Q: The target is an N-acetyltransferase domain-containing protein: MAVLERLRSDHAPALLAFERENREYFAARVPDRGDAYFEEFDERHRELIEAQEAGEIHFHVLVAEGGEIVGRVNLVDVDAGAGSAELGYRLAEKATGRGFATRGVREVCRLAVEEYGLLRLTAFVTLGNTASSAVLARAGFGAVGGVTLDGEPGTAYELELGPAA

The starting design is an 88-residue minibinder: GSSGERITKDELKYLYRLRRRLEKRLRILRRDGSDDIEEIETIERLIEKIEFFIENADRYSEEDFLSALTPDEAKLYRRLYQQPDWDI

Computed backbone of the complex, before any changes:
């Protein structure tokens, strides 16, 4: 199975391998990260840790047996004053269809309440990305309207993280 | 194809994403009464540059965009650019 872990500096080699191995798979669905991302990965990883320590993001990885990273589930644009953040995730192609995304998203939602003090999460999915819409629905997110995402039509989702959540 | 001649569709999507995140950050800083004038001005300049390159994506490359950034703008760009997507 896979265990959710908060992002650490020592995740860098496995995370780089995850992004390299799945680059073509991801680029078919979302904008490719580009060559510079991979060439500068160690420096960029340090910058992510700094942003996390500053409270701007909360990043997590799904770690399989043997230490392989098979997914990422992240909170970005943390707004401590409003108690909100935006959730995003991606899985390795070989890890899809096994419930990992849904369990990972649910675990991050739990951490958002219990560790990060958040009250609400948002997420955005382009039209036609039915896999992500299904994950969000299973994790309890509700569609709240249409939006334009990266110049394309999409759907906004929200999850309230109140005491009963 | 001819990478580097014009901003690609993927690069354009990243510019839209970056603008959205910068606008959100600016709103939070203003709501919270931040006195970090340098950060606010850096965000404003970067948004203006992003808007220019979005509007002119068929005439410029991503290299042209990156070359137009000051050191402070480039630092902010890097911090936001590498945040994960909402995908898959």
């Amino acid at each position: 199975m896979a265990v959710l872990e908060r992002l650490r500096s020592d995740h860098a080699p496995a995370l780089l391998a995850f992004e390299r191995e799945n680059r073509e798979y991801f680029a078919a669905r979302v904008p490719d990260r580009g060559d510079a991302y991979f060439e500068e990965f160690d420096e960029r990883h340090r910058e992510l840790i700094e942003a996390q320590e500053a409270g701007e993001i909360h990043f997590h990885v799904l770690v399989a047996e043997g230490g392989e990273i098979v997914g990422r589930v992240n909170l970005v644009d943390v707004d401590a004053g409003a108690g909100s953040a935006e959730l995003g995730y991606r899985l390795a192609e070989k890890a899809t269809g096994r419930g990992f995304a849904t369990r990972g998203v649910r675990e991050v939602c739990r951490l958002a309440v219990e560790e990060y003090g958040l009250l609400r999460l948002t997420a955005f999915v382009t039209l036609g990305n039915t896999a992500s819409s299904a994950v969000l629905a299973r994790a309890g997110f509700g569609a709240v309207g249409g939006v334009t995402l990266d110049g394309e039509p999409g759907t906004a989702y929200e999850l309230e993280l109140g005491p009963a959540a | 194809g001819s990478s580097g001649e014009r901003i690609t569709k993927d690069e354009l999507k990243y510019l839209y994403r970056l603008r959205r995140r910068l606008e959100k950050r600016l709103r939070i800083l203003r709501r919270d009464g931040s006195d970090d004038i340098e950060e606010i001005e850096t965000i404003e300049r970067l948004i203006e540059k992003i808007e220019f390159f979005i509007e002119n994506a068929d005439r410029y490359s991503e290299e042209d965009f990156l070359s137009a950034l000051t050191p402070d703008e480039a630092k902010l760009y890097r911090r936001l650019y590498q945040q994960p997507d909402w995908d898959i």

Where do they meet?

A: Binder helices 1 and 4 and the tail loop cover a largely acidic target site, including Glu40, Glu47, Asp77 and Asp150, mixed with arginines and nonpolar residues such as Val30 and Pro31. All structures and binding outcomes here are computer predictions, not measurements.

Q: The first candidate has binder mutations R25Y and Y81K. What happens?

A: On helix 1, Arg25 forms a salt bridge with target Glu56; on helix 4, Tyr81 hydrogen-bonds to the backbone of target Arg33. The candidate is predicted to bind far worse. No reliable binding arrangement emerges, and neither mutation can be blamed individually.

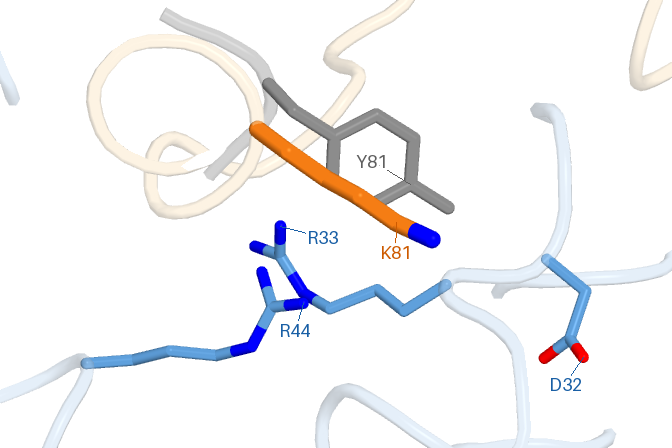
Y81K is laid onto the earlier pose, with the old side chain gray, the new one orange, and target Asp32, Arg33 and Arg44 blue. In every panel, a dashed line is a polar contact in that particular model; the text goes by what most predictions agree on, which may be fewer bonds.

Q: What about Q83V with I88W?

A: Gln83, on helix 4, rests against target Ile57 and Phe59, while the terminal Ile88 grazes target Tyr89, Asn129 and Ser132. The modelled interaction gets weaker. Val83 meets target Val76, and Trp88 lies against target Phe124 and Leu149, its backbone bonding to Asn129. These contacts apparently do not repay those given up.

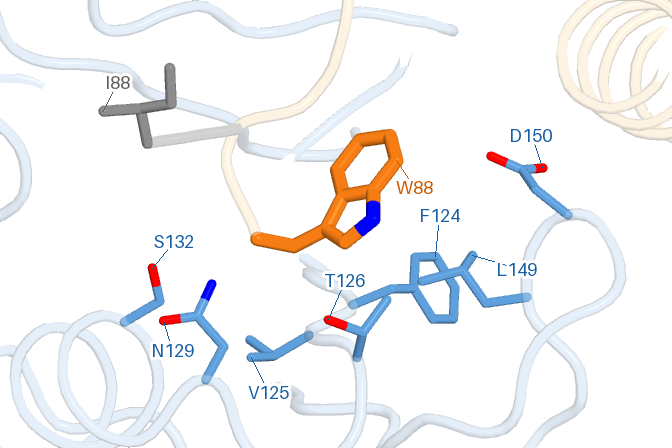
I88W is shown near target Phe124, Asn129 and Leu149, with the old binder laid onto the new pose.

Q: And K13Q with K24A, on helix 1?

A: Lys13 touches target Pro31 and Asp150 and pairs with Glu152; Lys24 leans on target Asp77. The combination is expected to hurt greatly. Gln13 loses the salt bridge, Ala24 meets target Phe124, and the binder shifts, shedding contacts with target Glu56 and Asp79. That displacement may be the larger cost.

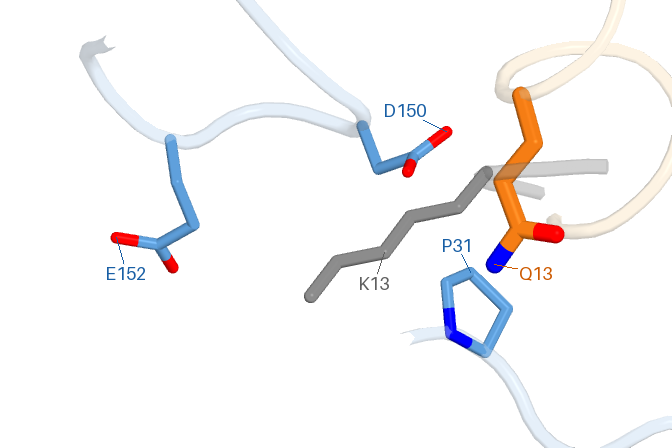
K13Q is shown with target Pro31, Asp150 and Glu152.

Q: How do K24M and I28S fare?

A: Lys24 contacts target Asp77, and Ile28, a turn further along, contacts target Asp79. Together the mutations are predicted to weaken binding. Met24 moves to target Phe124, Ser28 hydrogen-bonds to Asp79, and binder Arg25 loses its salt bridge. Both Lys24 replacements suggest that positive charge suits this acidic spot, though neither isolates it.

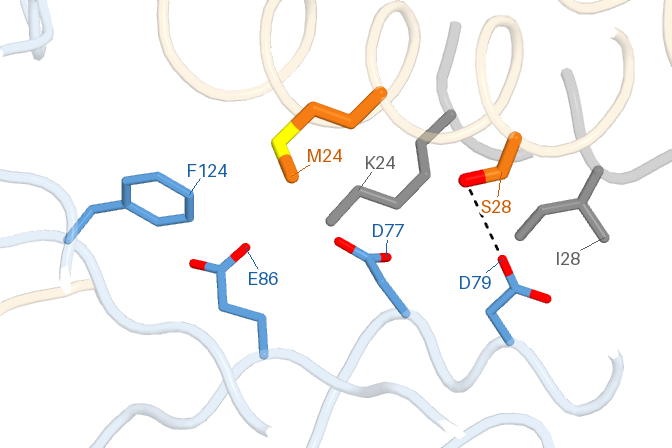
K24M and I28S are shown with target Asp77, Asp79 and Phe124.

Q: What does R31N do?

A: Arg31, late in helix 1, forms a salt bridge with target Asp79. This candidate is predicted to bind worse. Asn31 makes no lasting target contact, probably because it is short and uncharged.

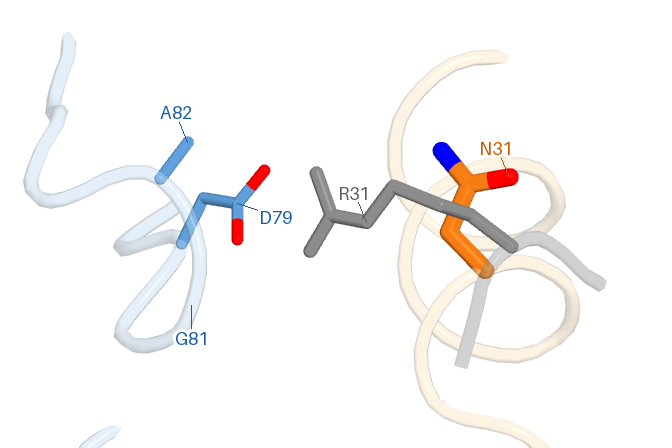
R31N is shown with target Asp79, Gly81 and Ala82.

Q: What about K13W with I28N?

A: Lys13 contacts target Pro31, Asp150 and Glu152, and Ile28 touches target Asp79. The pair is predicted to be tolerated, but is not carried forward. Trp13 lies against the same residues, while Asn28 only brushes Asp79. Binder positions 13 and 17 lose salt bridges, perhaps offset by new packing from binder Tyr14 and Arg20.

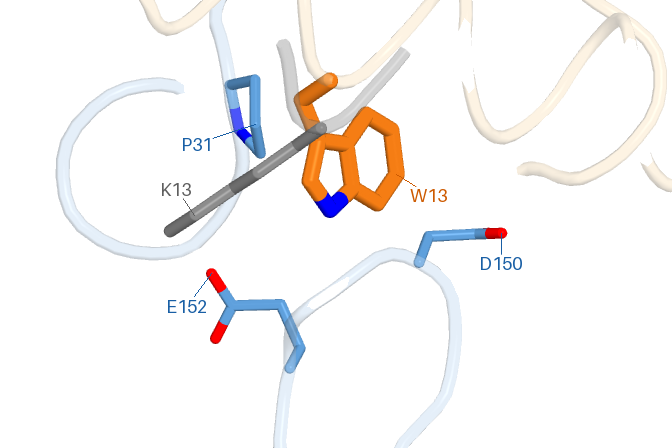
K13W is shown with target Pro31, Asp150 and Glu152.

Q: And R78E?

A: Arg78, on helix 4, forms salt bridges with target Glu40, Glu43 and Glu47, despite target Arg44 nearby. The reversal is predicted to be severely damaging. The binder finds no dependable placement, plausibly because the glutamate cluster repels another negative charge.

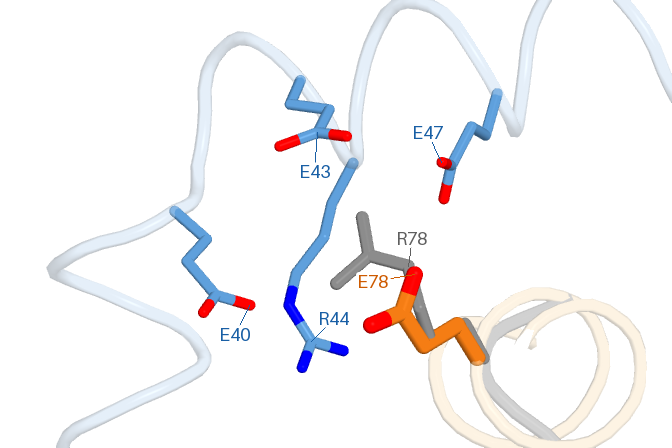
R78E is laid onto the earlier pose beside target Glu40, Glu43, Arg44 and Glu47.

Q: What happens with Y16Q and R78K?

A: Tyr16, on helix 1, skims target Asp150, and Arg78 engages that glutamate cluster. The modelled interaction gets much weaker, with no trustworthy pose. Lysine keeps the charge but may not span several carboxylates as arginine's broad tip can. Y16Q could also contribute.

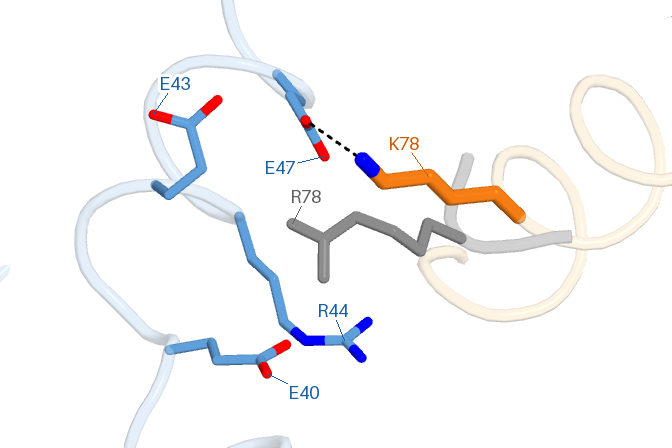
R78K is shown with target Glu40, Glu43, Arg44 and Glu47.

Q: How does R21Y compare?

A: Arg21, on helix 1, pairs with target Asp77. The mutation is expected to hurt. Tyr21 scarcely reaches target Val76 and Glu86, and binder Tyr81 and Gln83 lose contacts, although binder Asp85 gains a salt bridge to target Arg33. A neutral ring likely suits this acidic patch poorly.

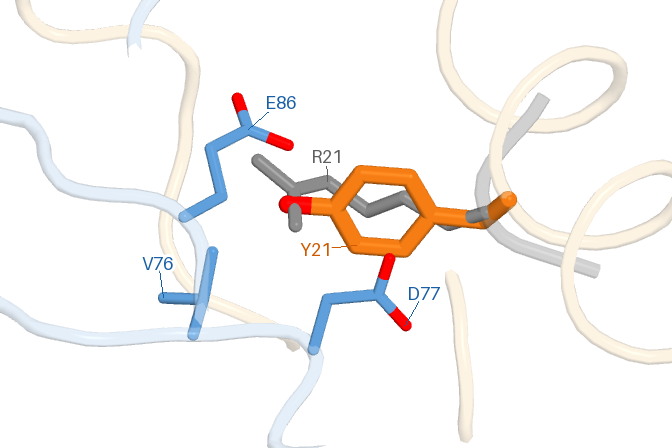
R21Y is shown with target Val76, Asp77 and Glu86.

Q: What about Y81F?

A: Tyr81 hydrogen-bonds to the backbone of target Arg33. The mutation is predicted to strengthen binding, so this candidate replaces the start as the best design so far. Phe81, lacking the hydroxyl, only grazes target Arg33 and Arg44, and binder Lys13 and Gln83 lose some packing. The contacts do not explain the gain.

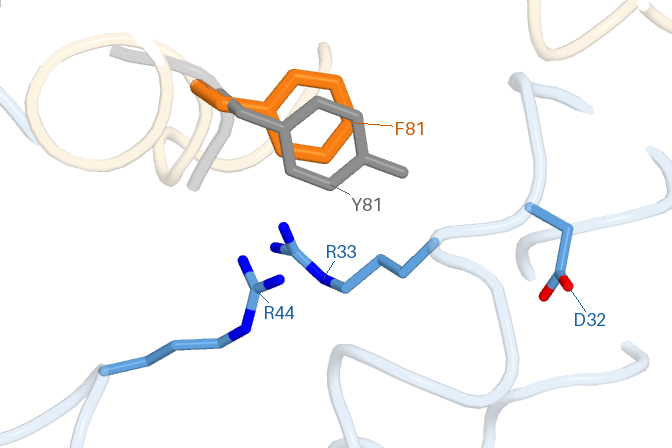
Y81F is shown with target Asp32, Arg33 and Arg44.

Q: And adding Q82N?

A: Gln82, on helix 4, now rests against target Leu48. Shortening it is expected to help, and the mutation is kept. Asn82 hydrogen-bonds to target Arg44 and Glu47, so its amide seems better placed for them. Binder Gln83 also regains target Ile57, and binder Ile88 bonds backbone to backbone with target Tyr89.

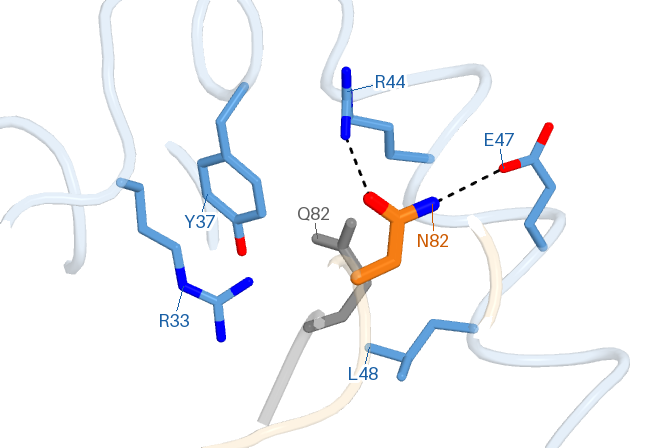
Q82N is shown with target Arg44, Glu47 and Leu48.

Q: What do R17S and P84I do?

A: Arg17, on helix 1, lies against target Asp150, and Pro84, in the tail, against target Phe59 and Asn74. The pair is predicted to be advantageous and joins the best design so far. Ser17 hydrogen-bonds to Asp150, the Ile84 backbone bonds to target Arg33, and binder Arg21 gains a salt bridge to target Glu86. Serine may fit closely, and removing proline may free the tail, but their effects cannot be separated.

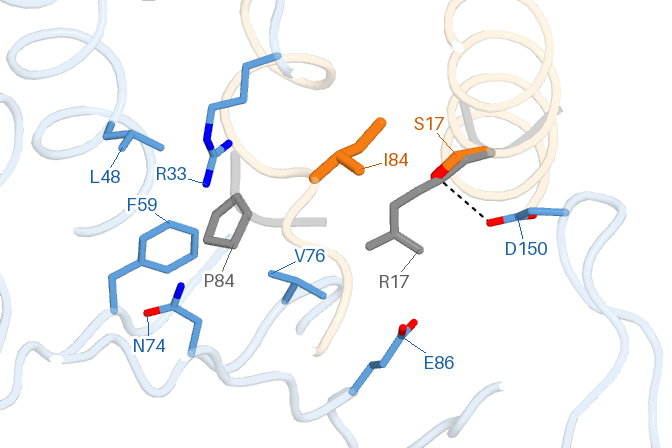
P84I and R17S are shown with target Arg33, Phe59, Asn74 and Asp150.

Q: How does D87A fare?

A: Asp87, in the tail, touches target Gly88 and hydrogen-bonds to the backbone of target Tyr89. Predicted binding is about the same, so Asp87 stays. Ala87 rests against Tyr89 while neighbouring binder residues lose some contacts, suggesting the carboxylate is dispensable.

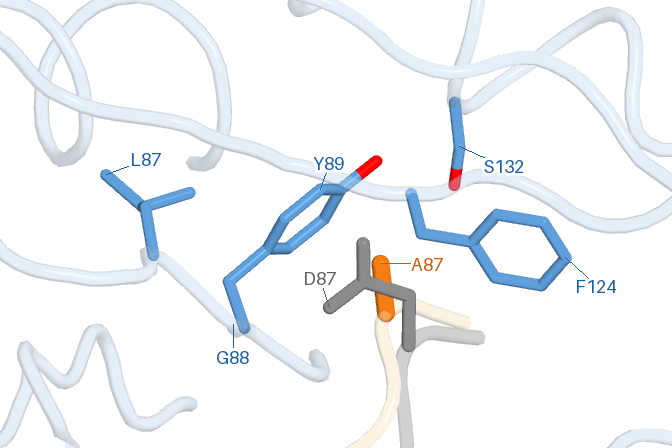
D87A is shown with target Gly88 and Tyr89.

Q: And D87N?

A: It replaces the same aspartate beside target Gly88 and Tyr89. The modelled interaction holds steady, and the mutation is not kept. Asn87 touches both and bonds to the backbones of target Tyr89 and Phe124, while binder Trp86 loses its bond to target Arg90. Charge again seems unimportant here.

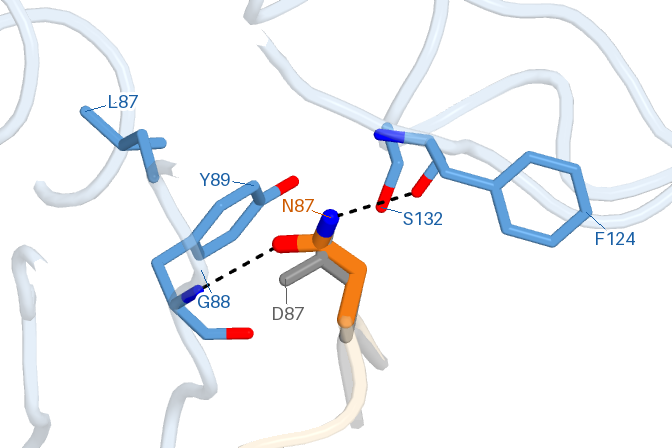
D87N is shown with target Gly88, Tyr89 and Phe124.

Q: What about N82D?

A: Asn82 hydrogen-bonds to target Arg44 and Glu47. The swap is predicted to be tolerated without benefit, so Asn82 remains. Asp82 forms a salt bridge with Arg44 but sits near Glu47, and attraction and repulsion may cancel.

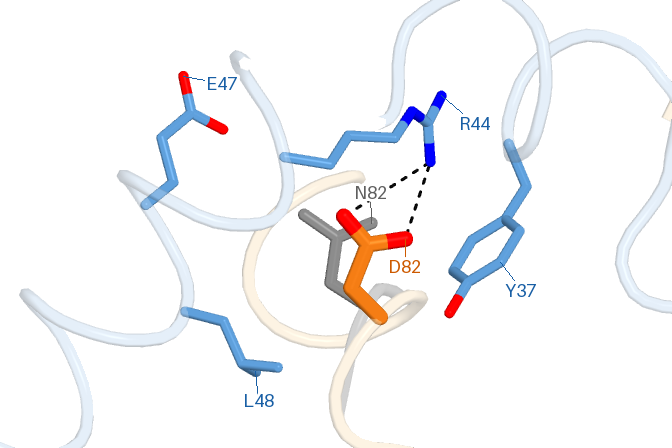
N82D is shown with target Arg44 and Glu47.

Q: What does W86Q do?

A: Trp86, in the tail, covers target Val30 and Pro31, and its backbone bonds to target Arg90. Expected binding hardly changes, and Trp86 stays. Gln86 loses that bond but keeps the packing, so a large ring appears unnecessary.

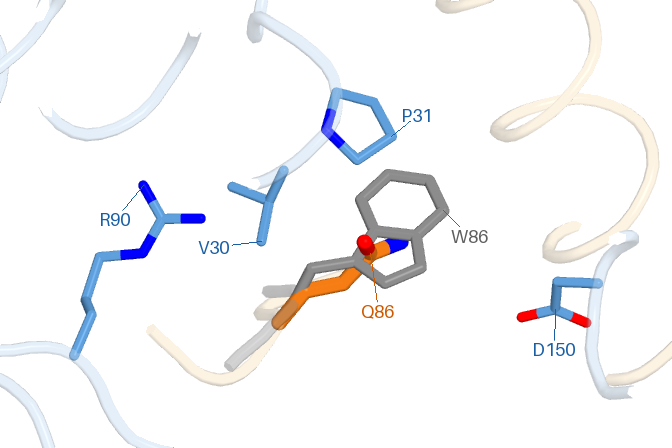
W86Q is shown with target Val30, Pro31 and Arg90.

Q: Which design is best overall?

A: The one carrying R17S, Y81F, Q82N and P84I, predicted to bind far better than the start: GSSGERITKDELKYLYSLRRRLEKRLRILRRDGSDDIEEIETIERLIEKIEFFIENADRYSEEDFLSALTPDEAKLYRRLFNQIDWDI

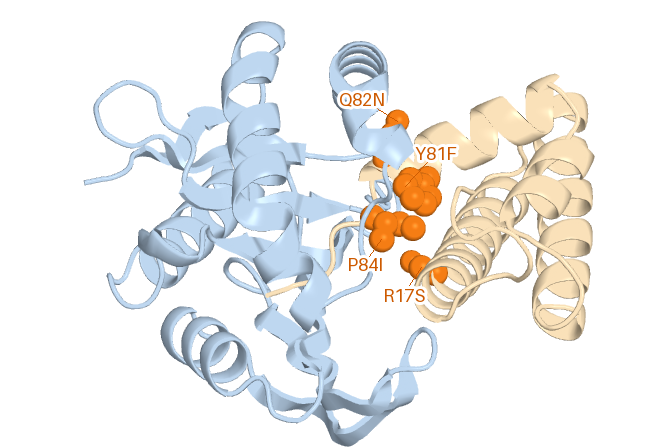
The final complex shows the target in pale blue and the binder in pale orange, with side chains that differ from the start as orange spheres.

Q: What does this target want from a binder?

A: The predictions favor arginines facing its acidic patches: binder Arg21 at target Asp77 and Glu86, Arg31 at target Asp79, and Arg78 at the target's glutamate cluster. Binder Lys24 and Arg25 fit that pattern, though only paired mutations support them.

On the binder, they also favor phenylalanine at 81, a short polar side chain at 82, and Ser17 together with Ile84. Positions 86 and 87 look permissive. They argue against neutralizing Arg21 or Arg31, combining Val83 with Trp88, and especially placing an acid at 78, where even lysine may fall short.